Scientist: How does a nanobody grip a surface where small and greasy side chains lie among acidic and polar ones, spread over a helix, a strand and a loop? That is the problem posed by this DUF2188 domain-containing protein from Gammaproteobacteria.

The target sequence is: MPYFIYNIDPKKQLTYLDNNPNYREAREQARGLRAAQAEDDKGTIKIVFAQNQNEAERLLQATREAPVIGDD

The starting nanobody is: DVQLVESGGGLVQPGGSLRLSCAASGRGFRFLNMGWFRQAPGKAREFVVAINHHGTTGDAVSLEGRFTISRDNAKNTVYLQINSLRPEDTAVYYCASALPYGGKILKKPSDYDYWGQGTLVTVSS

A model of the two together, with the target as the first chain:
């Protein structure tokens, strides 16, 4: 399962940037991309561990709605 | 923040070759998409060639493969090799950088976040 790297803008739109099977490399990539972002870029770069892009996007959308376990 | 500085422009004769350099400052260079654009007098800025962070390249088909991009991540530098120069290649050449987008070769100026000041290439006939 790869580590997916996404940019998430303030309107919660997801932009796929890259993936990497190695967490250390994915973390270094995310750090470098955050440092290189334009000053007016309000997007947040996140890493998600998932089987594919569809699953990564589903997880990113779900985690932004902090579910209460047992209420559902 | 990324700052880009192009160099290597000048006057060349038709049929000649020229190598342009683009020095990048700031962290994260090796993870960025890098591209070269050009703007001739009175014309819109146009795509020349780009390289993604994995080393995959793509060029404008109309340029017939005369333009080759390379990158040296250790030196934070991107190069443009221009061969078989023609008078219509006269333009200001710009280096640009962008976030990766799944390894796509980004061909529109609006896809790029940072731009250099440009370097002039003049091909005299």

Colleague: All structures and outcomes here are computed predictions, with no experimental check. Numbering runs sequentially along each chain, without an antibody scheme. Each design is compared with the reference, the best one so far.

Scientist: What does G102W do in the binder's CDR3?

Colleague: It is predicted to be very harmful. G102 makes a backbone-to-backbone hydrogen bond with L17 on the target's strand, and with tryptophan no reliable binding pose emerges. Backbones must approach closely to pair, so a bulky ring probably gets in the way.

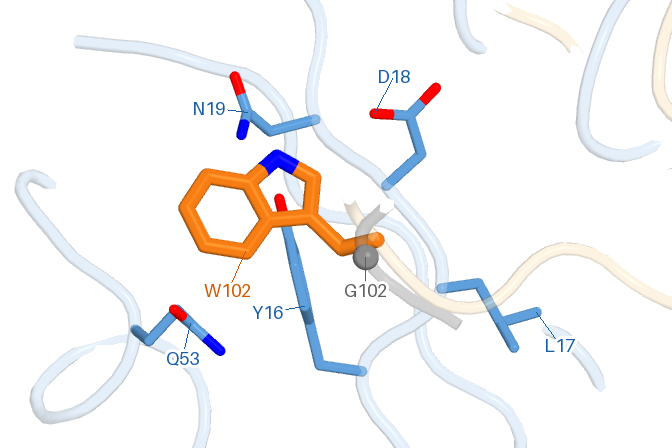
G102W overlaid on the reference pose near target Y16, L17 and D18, with the old side chain gray, the new one orange and target residues blue. The close-ups each come from a single predicted structure, whose polar contacts are dashed; the text counts only contacts that most of the models share.

Scientist: And Y114D, at the end of CDR3?

Colleague: That swap is also predicted to do great harm. The tyrosine rests against Q37 and A38 in the target's loop and hydrogen-bonds to their backbone. With aspartate the complex becomes uncertain, perhaps because so short a side chain cannot reach the loop.

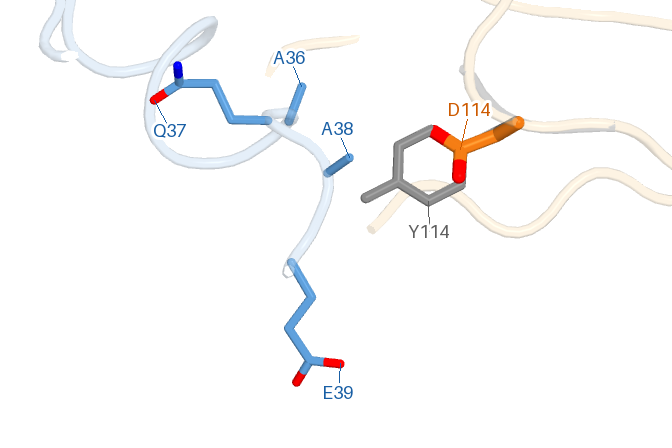
Y114D overlaid on the reference pose near target Q37 and A38.

Scientist: What about G28L in CDR1?

Colleague: The prediction is strongly harmful. The binder's glycine only grazes G32 on the target's helix, yet the leucine design has no dependable placement. That light contact explains little, though the loop may need glycine's small size or backbone freedom.

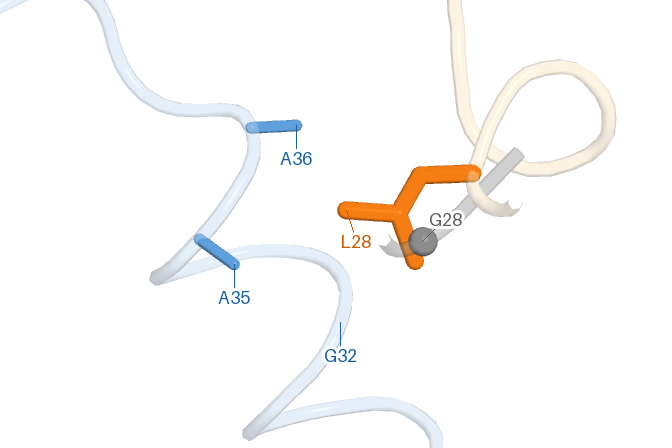
G28L beside target G32, A35 and A36.

Scientist: How does P100Y fare in CDR3?

Colleague: It is predicted to be highly harmful. P100 nestles against target L17 and L33, bridging strand and helix, whereas the tyrosine design finds no convincing fit. Proline is compact and restrains the backbone, and tyrosine plausibly sacrifices both advantages.

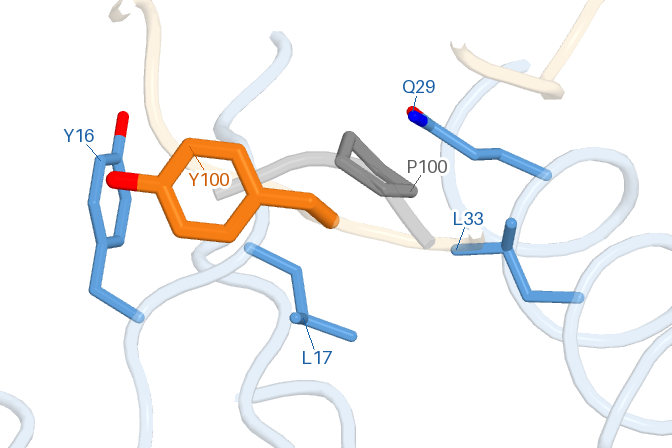
P100Y overlaid on the reference pose near target L17 and L33.

Scientist: What happens with R30L in CDR1?

Colleague: This one is predicted to be harmful, though less severely. R30 forms a salt bridge with target E25, which uncharged leucine cannot do, and the pose becomes doubtful. Losing that attraction is a likely cause.

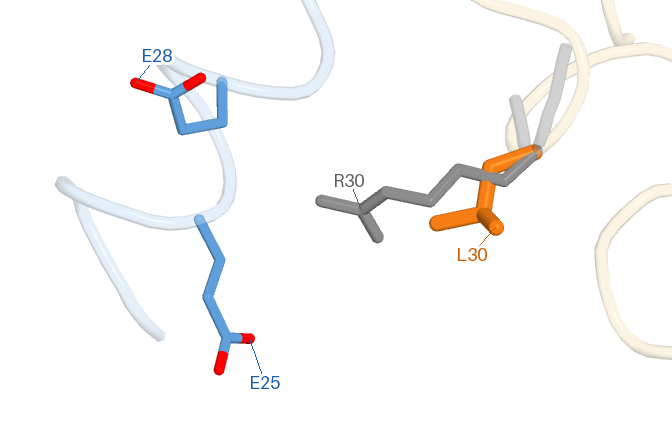
R30L beside target E25 and E28.

Scientist: And its CDR1 neighbor, with F31Y?

Colleague: The swap is predicted to be helpful, and this design becomes the reference. Both rings lie along the target's helix, against E28, Q29, G32 and L33, where glycine leaves room for a flat group. The added hydroxyl may suit the polar surroundings, but the unchanged contacts don't establish why it helps.

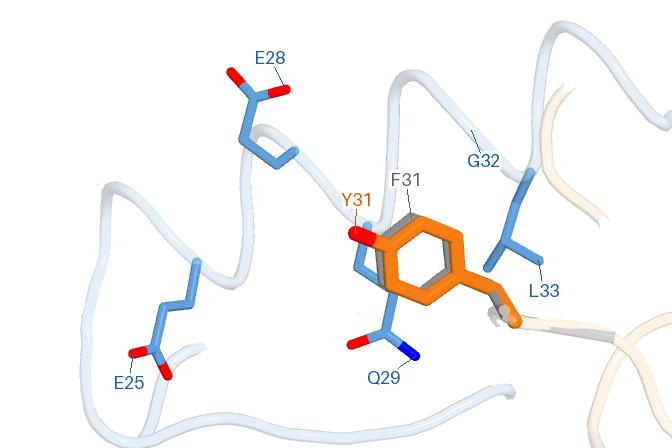
F31Y beside target E28, Q29, G32 and L33.

Scientist: With Y31 in place, what does P100L do?

Colleague: It is predicted to be very harmful. Proline's contact with target L17 and L33 gives way to an unresolved binding arrangement. Leucine is hydrophobic too, so greasiness alone seems insufficient, and the ring's shape or stiffness may matter.

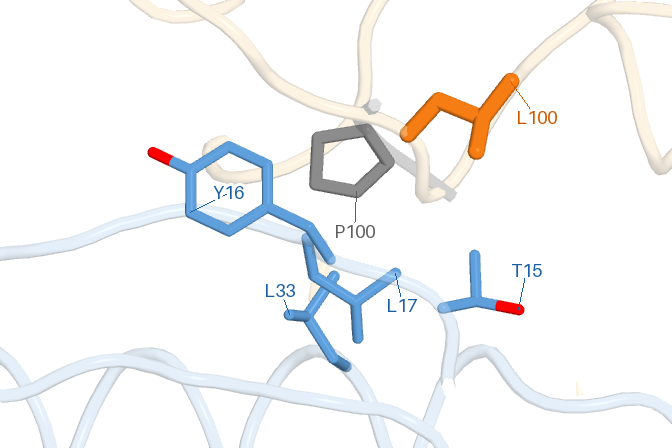
P100L beside target L17 and L33.

Scientist: What about L32P in CDR1?

Colleague: Severe harm is predicted. The binder's L32 leans on A36 in the target's helix, a natural nonpolar pairing, and the proline design cannot be placed with confidence. Proline shortens the reach and removes a backbone NH, so it could distort the loop beside Y31.

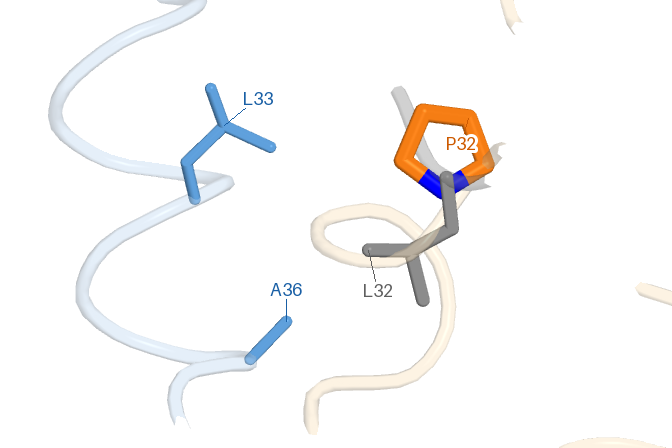
L32P overlaid on the reference pose near target L33 and A36.

Scientist: How does G28L fare on the Y31 reference?

Colleague: Again it is predicted to be strongly harmful. Glycine brushes target G32, while leucine leaves the docking uncertain. The neighboring change does not appear to make this position any more tolerant of bulk.

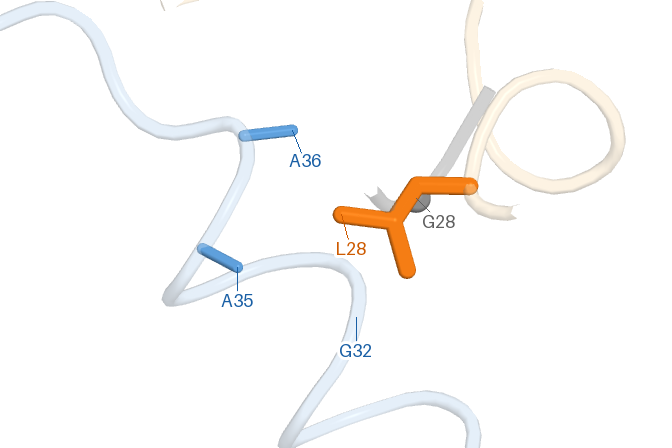
G28L beside target G32, A35 and A36.

Scientist: What does Y101K do in CDR3?

Colleague: Lysine is predicted to be helpful, so the reference now carries Y31 and K101. In the previous reference, Y101 only skims target Y16 and L17, whereas lysine settles against T15 on the same strand. Its flexible chain may fit better there. No salt bridge appears, so I wouldn't credit a specific charge pairing.

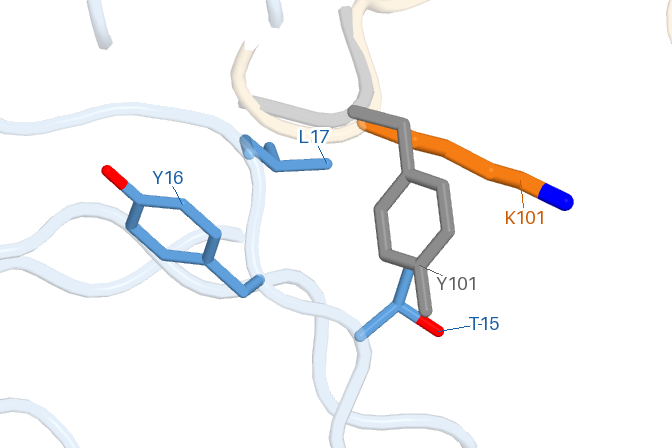
Y101K beside target T15, Y16 and L17.

Scientist: And Y114E in CDR3?

Colleague: It is predicted to be helpful and joins the reference. Glutamate keeps tyrosine's contact with target A38 but gives up the packing and backbone hydrogen bond at Q37. Meanwhile the binder's framework residue D1 gains a backbone hydrogen bond with Q37 and rests against A38.

Aspartate has the same charge and fares poorly, so charge alone is an unlikely explanation. Glutamate's extra length may preserve contact while letting the binder's N-terminus settle in. However, the two swaps are made on different references, which clouds the comparison.

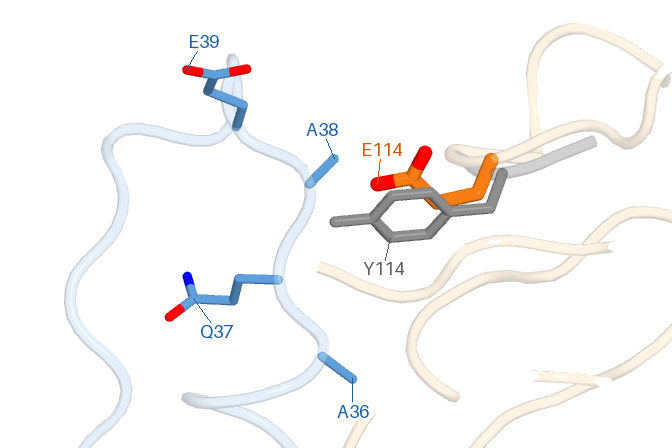
Y114E beside target Q37, A38 and E39.

Scientist: What about D113S, next door in CDR3?

Colleague: That is predicted to be harmless, with no real gain, so the reference keeps D113. Aspartate and serine both make only glancing contact with target A38, suggesting that this position contributes little directly.

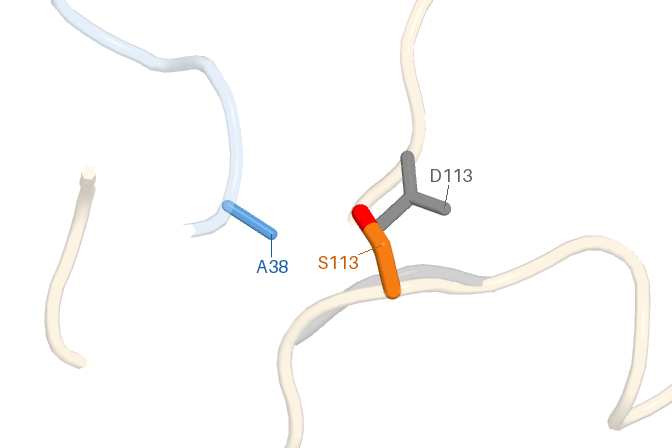
D113S beside target A38.

Scientist: How does Y31R do in CDR1?

Colleague: The prediction is very harmful. Tyrosine covers target E28, Q29, G32 and L33, but arginine yields no trustworthy pose. Although it could in principle pair with E28, this stretch of helix seems to prefer the broad aromatic face that phenylalanine and tyrosine share.

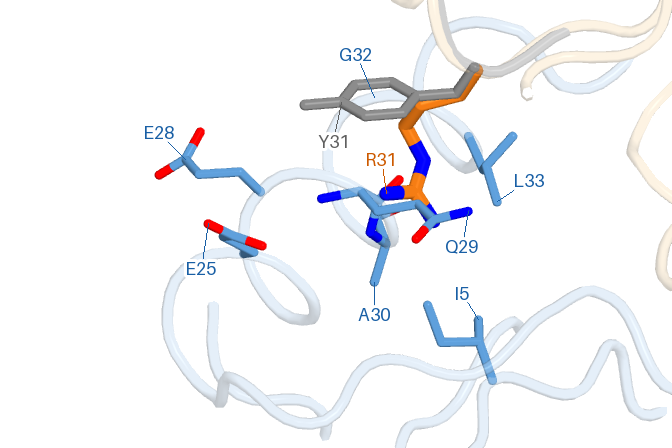
Y31R overlaid on the reference pose near target E28, Q29, G32 and L33.

Scientist: And H53K in CDR2?

Colleague: It is predicted to be harmless but no better, and H53 stays. Histidine lies against target D18 and hydrogen-bonds to it. Lysine makes a salt bridge with D18 and a hydrogen bond to target Q29, while the binder's D1 loses its contact with A38. These changes may cancel, and a salt bridge must also repay the cost of shedding water.

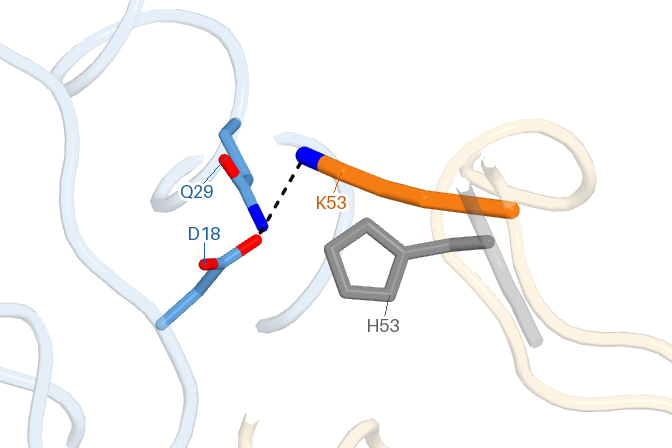
H53K beside target D18 and Q29.

Scientist: What does P100T do in CDR3?

Colleague: Threonine is predicted to be highly harmful. It hydrogen-bonds to the backbone of target L17, but proline's packing against L17 and L33 disappears, as does the contact between binder D1 and target A38. The new bond apparently cannot replace that nonpolar fit. Together with tyrosine and leucine, this points to a need for proline's particular shape.

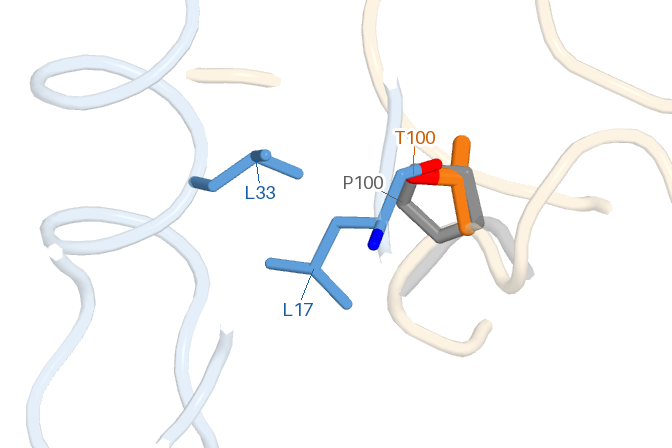
P100T beside target L17 and L33.

Scientist: What about L99E, also in CDR3?

Colleague: It is predicted to be very harmful. L99 sits against target L33 and Q37, and with glutamate no credible complex emerges. Pressing a charge against leucine would strip away its water without offering a partner, which probably accounts for the loss.

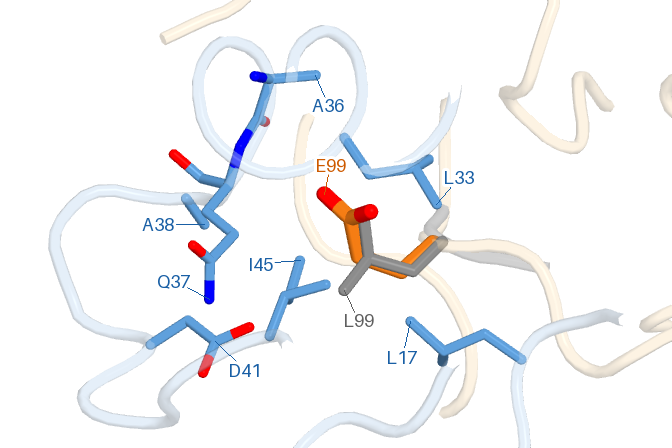
L99E overlaid on the reference pose near target L33 and Q37.

Scientist: Which design comes out best overall?

Colleague: The one carrying F31Y, Y101K and Y114E. It is predicted to be far better than the start, with a confidently modelled interface.

Its sequence is: DVQLVESGGGLVQPGGSLRLSCAASGRGFRYLNMGWFRQAPGKAREFVVAINHHGTTGDAVSLEGRFTISRDNAKNTVYLQINSLRPEDTAVYYCASALPKGGKILKKPSDYDEWGQGTLVTVSS

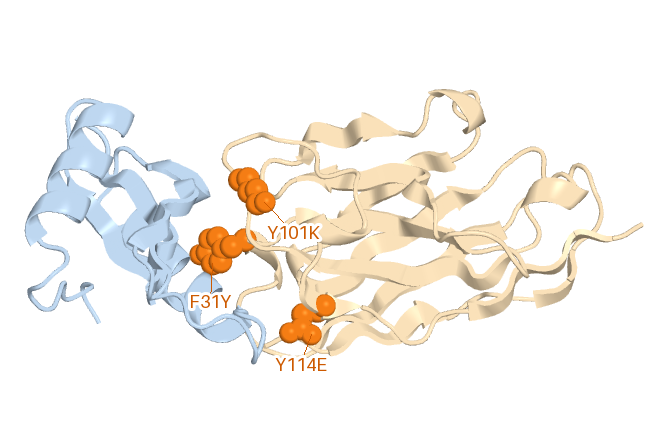
The whole final complex, with the target pale blue, the binder pale orange and the side chains that differ from the start as orange spheres.

Scientist: So what does this target want from a binder?

Colleague: The predictions favor close nonpolar coverage of the target's helix: an aromatic at binder position 31, preferably tyrosine, with L32 against target A36 and L99 against target L33. They favor proline at 100, bridging target L17 and L33, and glycine at 102, pairing with the strand's backbone.

Around that core, they favor binder K101 against target T15 and binder E114 against target A38, with the binder's D1 bonding to the nearby backbone. Histidine or lysine at 53 suits target D18, and 113 accepts aspartate or serine. Arginine at 30 is preferred to leucine, although its salt bridge is absent from the final model.

They argue against bulk at binder positions 28 and 102, replacing P100, proline at 32, aspartate at 114, and putting a charge at 31 or 99, where the binder covers the target's L33.